The target was the NACHT-NTPase and P-loop NTPases N-terminal domain-containing protein from Botryosphaeriaceae, possibly a single domain of it.

Target sequence: MAEVIGILSGAITFIDAGSKVAKLLSSLKNAPKQIAAYQEELQDMVRLVTSMKDDLNRLSNGTGSLPSWLISQPDLSEIERFIRESESTAKQLEAWLNDATASSQHGRMEKSWKAIRARKLQSKILDKLERMKDLKGSMQFWLNRQTYLISTGQM

Starting minibinder sequence: SEEEIRFYRLYLDILRKQFANSVREYVRKNFPPGDEAAAAAAEALIARVSAGLDRALERFKEEQA

The two are predicted to dock like this:
């Protein structure tokens, strides 16, 4: 199943980049309060994707071979799409945060929101963090909908 | 087949876990700590959905017979 392999691959990359972004956010001095809230949401998302990756690996027994009735093709495509965009979003955030604070490599500069402001990245970072929160919500909505419909006998 | 029942059971267990985590996270983020009514409502919903998944598994087993 190509979708399962894509989900697992994207999940591994997202977990790595997302964890690094969360650490970078937590290290920012004088960050606005909303950064702490986004950092918490990102950690929740890393946990969600990690759980999904582990569960899919367990279900596939490492082979990626699952019965077609178990995972419908459209549902897998939606999850893979969300995972791939989450991966891309996290990697962009990591790149911006590293670049904004990289000048500390040339001196004893602090990792700070001030450095992000100096690079004019604050709105871009906040927009991508909001997008990450939206992607988490979309994945949760799709999974919860599936669960509820099955539980009521509608699937 | 027994293999298909095993896969479906595992799948439903994953959905159950994810649903419970999602509902508990929602209550944690949107209600004050110690709000017993919100916590009780969340656990009641989780239990109702879990029971529904149990019935879905039994229905699937019957279809495999």
């Amino acid at each position: 199943m190509a979708e399962v392999i894509g989900i697992l691959s994207g999940a591994i990359t997202f977990i790595d980049a997302g964890s690094k972004v969360a650490k970078l956010l937590s290290s920012l001095k004088n960050a606005p309060k909303q950064i702490a809230a986004y950092q918490e949401e990102l950690q929740d998302m890393v946990r969600l994707v990690t759980s999904m990756k582990d569960d899919l690996n367990r279900l596939s027994n490492g082979t990626g071979s699952l019965p077609s009735w178990l995972i419908s093709q459209p549902d897998l495509s939606e999850i893979e799409r969300f995972i791939r965009e989450s991966e891309s979003t996290a990697k962009q955030l990591e790149a911006w945060l590293n670049d904004a604070t990289a000048s500390s490599q040339h001196g004893r500069m602090e990792k700070s929101w001030k450095a992000i402001r100096a690079r004019k990245l604050q709105s871009k970072i906040l927009d991508k963090l909001e997008r990450m929160k939206d992607l988490k919500g979309s994945m949760q909505f799709w999974l919860n909908r599936q669960t509820y419909l099955i539980s009521t006998g509608q699937m | 087949s027994e293999e298909e029942i095993r896969f479906y059971r595992l799948y439903l267990d994953i959905l159950r876990k994810q649903f419970a985590n999602s509902v508990r996270e929602y209550v944690r983020k949107n209600f004050p700590p110690g709000d017993e009514a919100a916590a009780a409502a969340a656990e009641a919903l989780i239990a109702r959905v879990s029971a529904g998944l149990d019935r879905a598994l039994e229905r699937f087993k019957e279809e495999q017979a």

All structures and effects described here were computed, and remain predictions untested by experiment.

The first mutant combined Y11F and L53Q, and its predicted affinity sank far below that of the starting design, which remained the reference. In the binder's first helix, Phe11 kept nonpolar contacts but lacked the hydroxyl for a hydrogen bond to target Gln146. In the second helix, Leu53 had rested against target Thr147, Ile150 and Ser151, whereas polar glutamine reached only Ser151. Either loss could have mattered.

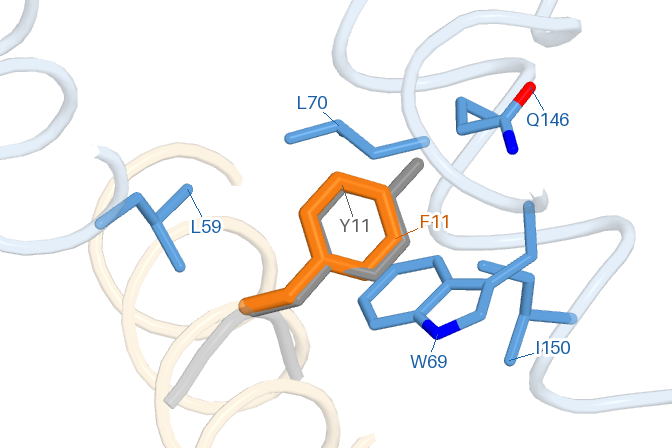
Y11F near target Leu59, Trp69, Leu70 and Gln146, with the old side chain gray, the new one orange and target residues blue. Each close-up shows one of several predicted models, with close polar atoms joined by dashes; the text follows the consensus of the predictions, so the two can differ.

With Y8A and E25V, modelled binding deteriorated sharply. Alanine was too short to keep Tyr8's contact with target Trp69. Farther along the first helix, valine gave up Glu25's salt bridge to target Lys136 and hydrogen bond to Gln140. The two effects could not be separated.

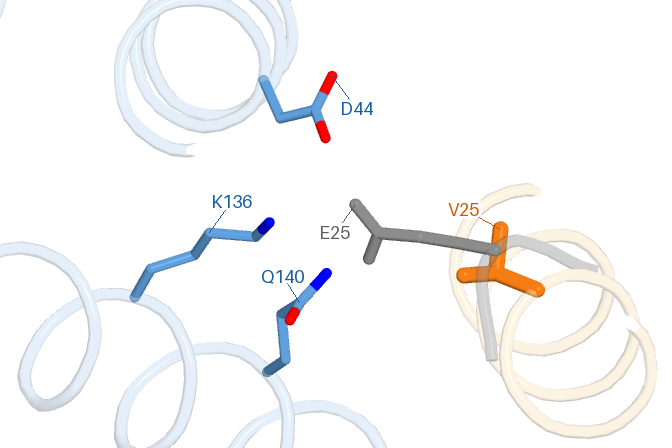
E25V with target Asp44, Lys136 and Gln140.

The computed verdict on I14N with R28Q was reduced binding. Asn14 formed hydrogen bonds to target Ser51 and Asp55 but lost isoleucine's contact with Leu59, and the binder's Lys17 lost its salt bridge to Asp55. Gln28 abandoned arginine's salt bridges to target Glu40 and Asp44. The new hydrogen bonds apparently did not repay these losses.

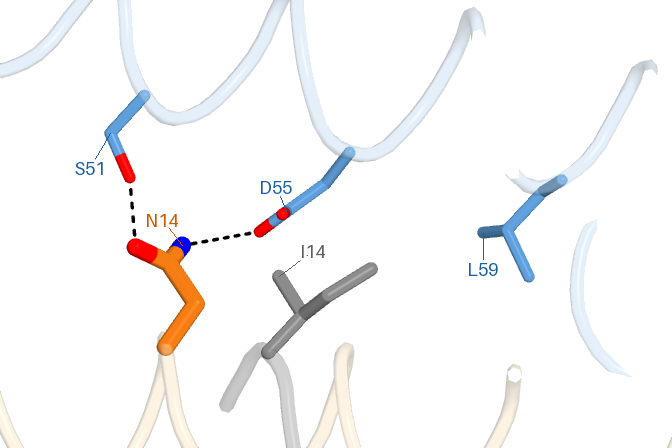
I14N with target Ser51, Asp55 and Leu59.

Judged against the reference, the F19Y mutant's predicted hold was neither firmer nor looser, so the replacement was not kept. Either ring lay against target Asn144 and Thr147, and the added hydroxyl found no steady partner.

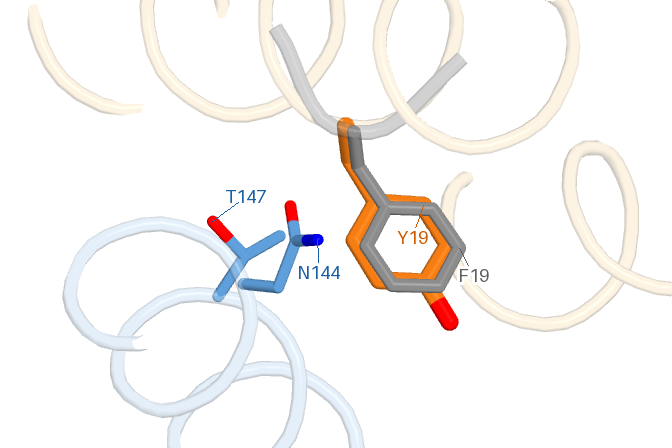
F19Y with target Asn144 and Thr147.

According to the model, L15D with E25D likely diminished binding greatly. No reliable bound arrangement emerged, so the new contacts were unknown. Aspartate put a charge where Leu15 had met target Thr147, and burying a charge is usually costly. At position 25, the shorter acid may have fallen short of target Lys136 and Gln140.

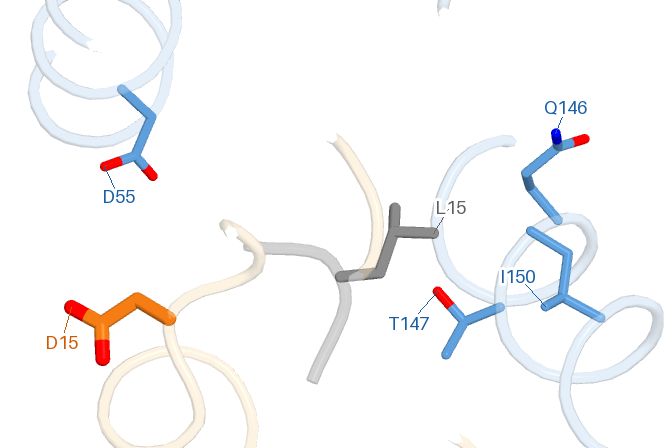
L15D laid onto the reference pose, with target Asp55, Gln146, Thr147 and Ile150.

For R28Y, predicted binding moved in neither direction, and the reference stood. Tyrosine made no lasting contact, so the salt bridges to target Glu40 and Asp44 seemed dispensable, perhaps because Arg28 also lay near the like charge of target Arg47. This suggested, without proving it, that I14N had been the costlier partner of R28Q.

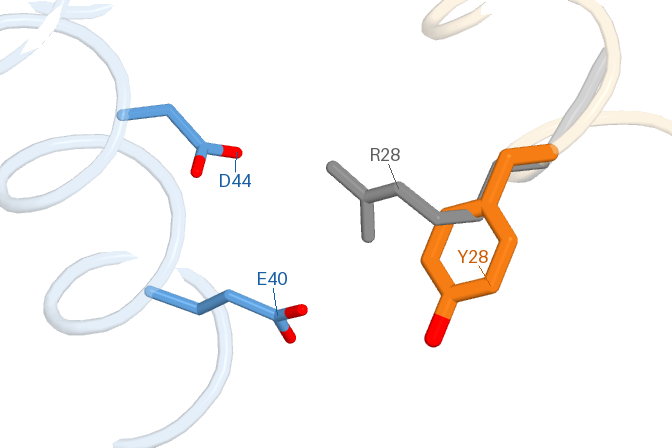
R28Y with target Glu40 and Asp44.

The affinity of the mutant carrying F7N and L53W probably fell far below the reference, and the model could not place it with confidence. Phe7 had nestled among target Leu59, Leu66, Pro67 and Leu70, a hydrophobic patch ill suited to asparagine. Tryptophan may also have been too bulky for the space Leu53 occupied.

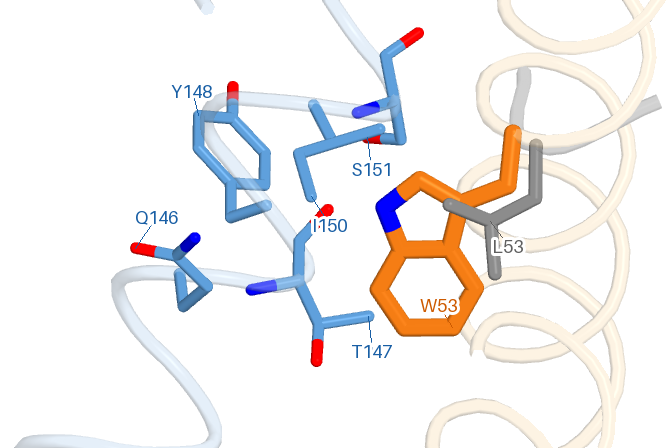
L53W laid onto the reference pose, with target Thr147, Ile150 and Ser151.

With G52Q alone, computed binding deteriorated severely. Gly52, in the second helix, had only grazed target Ile150 and Ser151. Glutamine pressed against Ser151, while the binder lost contacts between Leu15 and target Thr147, Phe19 and Asn144, and Val49 and Ser151. The added side chain probably acted as a wedge where the helices needed to approach closely.

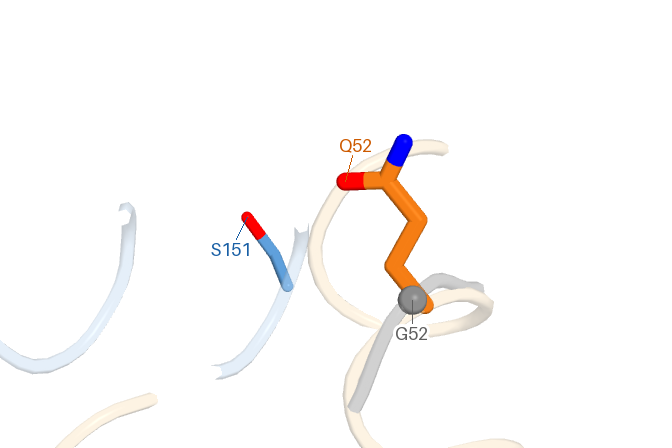
G52Q with target Ser151.

The predicted verdict on Y11R was greatly reduced binding, with no dependable bound structure. Tyr11 had combined a nonpolar contact to target Leu70 with a hydrogen bond to Gln146. Arginine can donate hydrogen bonds, but its charge was presumably unwelcome in such hydrophobic surroundings.

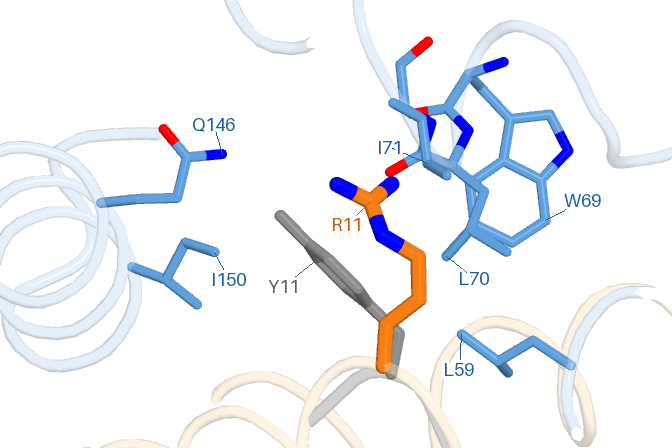
Y11R laid onto the reference pose, with target Leu59, Trp69, Leu70 and Gln146.

Beside the reference, the mutant with Q18S and G52N had a much looser modelled hold. Ser18 still touched target Leu143, as glutamine had. Asn52 gained a hydrogen bond to target Ser151, but the binder's Val49 and Leu53 lost that residue, and Phe19 lost Asn144. The resemblance to G52Q suggested crowding, although Q18S could have contributed.

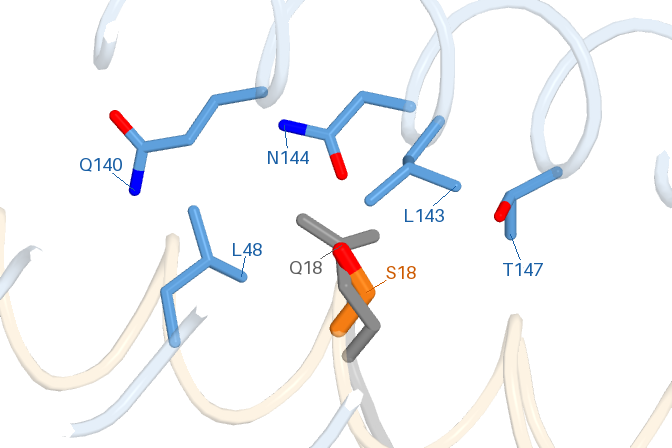
Q18S with target Leu48, Gln140, Leu143 and Asn144.

The model indicated that K29I with R55M likely weakened binding. Lys29, late in the first helix, had formed salt bridges with target Glu41 and Asp44, while the binder's Arg55 had merely brushed target Ser151. Neither new residue made steady contact. The lysine's charge seemed the more probable loss, though it was not tested alone.

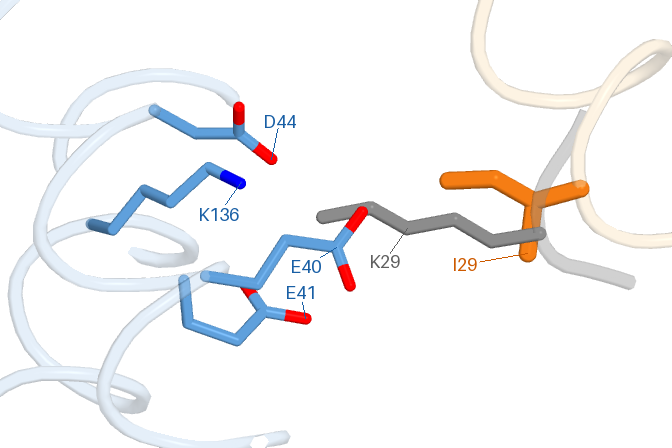
K29I with target Glu40, Glu41, Asp44 and Lys136.

G52E sent predicted binding downward. Glutamate leaned on target Ser151, while the binder's Leu53 lost that contact and Phe19 again parted from target Asn144. The penalty was milder than with glutamine, for reasons the contacts left uncertain, but both results suggested that there was little room here.

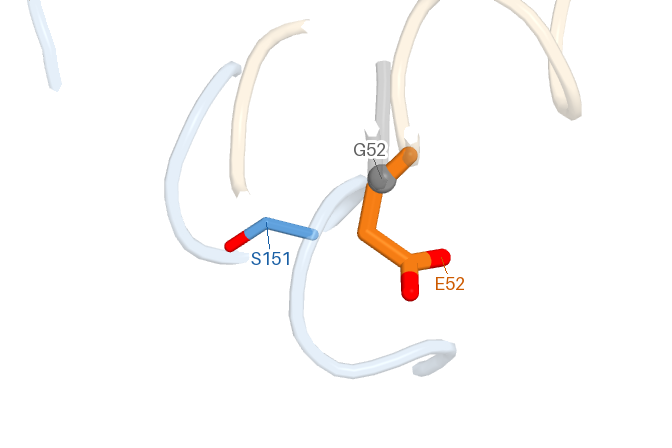
G52E with target Ser151.

With L53K and F60H, affinity probably dropped far beneath the reference. Lys53 retained target Thr147 but lost Ile150 and Ser151, and His60 only skimmed the Trp69 ring that phenylalanine had rested against. Both replacements made a hydrophobic contact residue more polar, and contacts gained elsewhere apparently did not compensate.

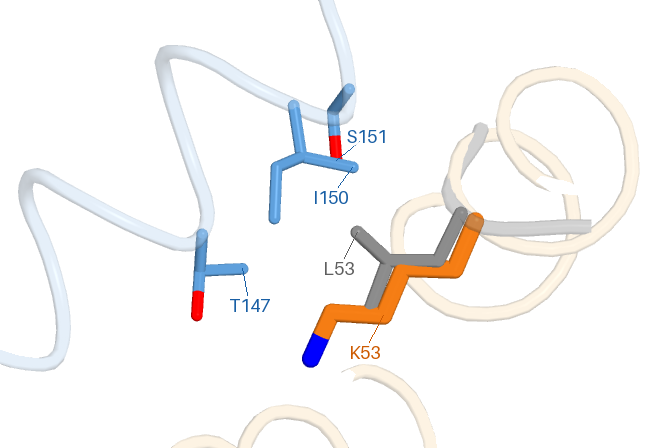
L53K with target Thr147, Ile150 and Ser151.

With E4K, modelled binding improved, and this mutant became the reference. Near the start of the first helix, Glu4 had hardly reached target Trp69, whereas lysine lay against this loop residue. A long, positively charged side chain suits an electron-rich aromatic ring, which may explain the gain. The binder's Tyr11 also picked up target Ile71, although Tyr8 lost Trp69.

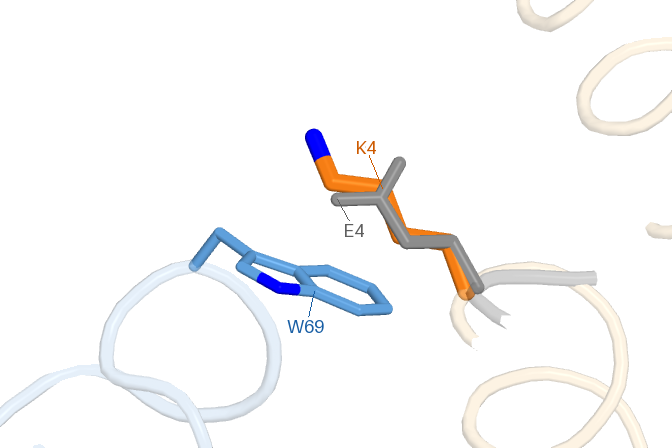
E4K with target Trp69.

The computed verdict on F7M with Q18Y, added to E4K, was improved binding, and both were carried into the new reference. Gln18 had contacted target Leu143. Tyrosine reached Leu48, Ser51, Met52 and Asp55 as well, hydrogen bonding to Ser51, Asp55 and the backbone of Ser51 and Met52. It appeared to fill a partly polar hollow between target helices. Flexible Met7 kept target Pro67 and Trp69 and exchanged Leu59 for Leu70. Elsewhere, the binder's Tyr8 regained Trp69 and Arg28 lost its salt bridges. Tyr18 showed the richer change, but neither replacement was isolated.

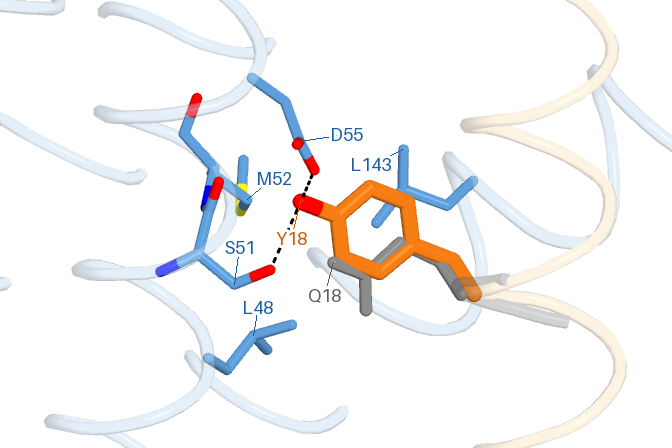
Q18Y with target Leu48, Ser51, Met52, Asp55 and Leu143.

Against this reference, the R59H mutant's predicted hold was no firmer or looser, and it was set aside. The binder's Arg59, in the second helix, had only glanced off target Ile150 and Gly153, so histidine's lack of steady contact probably forfeited little.

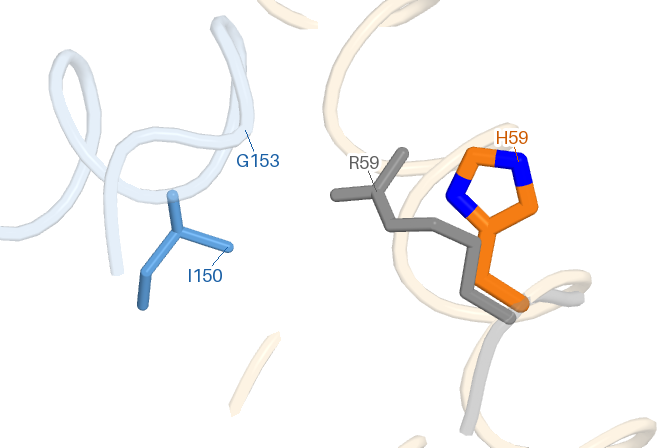
R59H with target Ile150 and Gly153.

By the model's account, F19H likely had no effect on binding, and Phe19 was retained. Histidine kept target Thr147 and traded Asn144 for contact and a hydrogen bond with Tyr148. Together with F19Y, this suggested that the site accepted various aromatic rings.

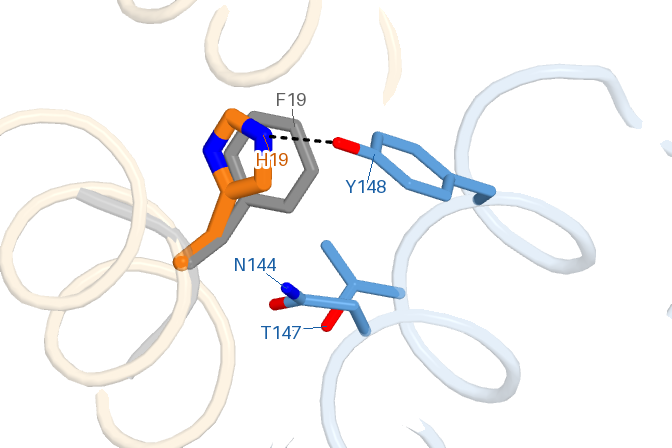
F19H with target Asn144, Thr147 and Tyr148.

I14V shifted computed binding neither up nor down and was not adopted. Valine touched target Asp55 just as isoleucine did in the reference, so a slightly smaller branched, nonpolar side chain appeared sufficient.

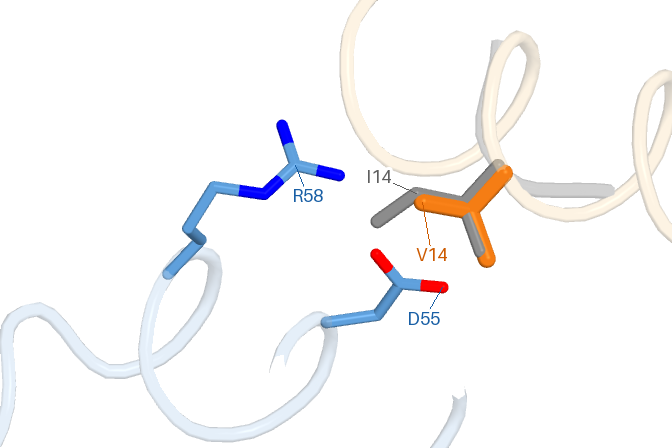
I14V with target Asp55 and Arg58.

The K17R mutant's affinity probably stayed level with the reference, which was kept. Arginine preserved lysine's hydrogen bond to target Ser51 and salt bridge to Asp55. It also came near the like charge of target Arg58, with no evident net cost.

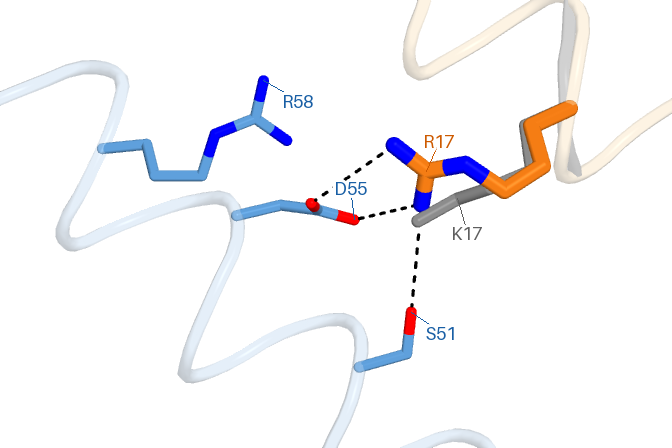
K17R with target Ser51, Asp55 and Arg58.

The best design overall carried E4K, F7M and Q18Y. It was predicted to bind far better than the starting design, with a confidently modelled interface.

Final sequence: SEEKIRMYRLYLDILRKYFANSVREYVRKNFPPGDEAAAAAAEALIARVSAGLDRALERFKEEQA

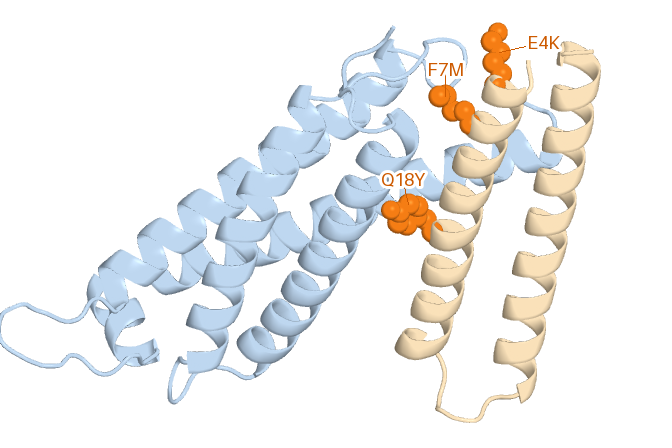
The final complex, with the target pale blue, the binder pale orange and side chains that differ from the start as orange spheres.

The predictions favored a binder whose first helix carried most of the interface. At the target loop bearing Pro67, Trp69 and Leu70, they favored lysine at binder position 4, a large nonpolar residue at 7, and aromatic rings at 8, 11 and 60. In the middle, the preferred design placed Tyr18 between target Leu48, Met52 and Leu143, with hydrogen bonds to Ser51 and Asp55. Around it sat a branched nonpolar residue at 14, leucine at 15, a positive charge at 17 and a ring at 19. Farther along, Glu25 and Lys29 complemented target Lys136 and the acidic Glu41 and Asp44. Several of these preferences rested on paired replacements and were correspondingly less certain.

On the second helix, the predictions favored glycine at 52 and leucine at 53, close against target Ile150 and Ser151, while positions 28 and 59 of the binder tolerated change. They argued against adding bulk at 52, putting charges at the hydrophobic positions 11, 15 and 53, or seeking a new hydrogen bond at the expense of close packing.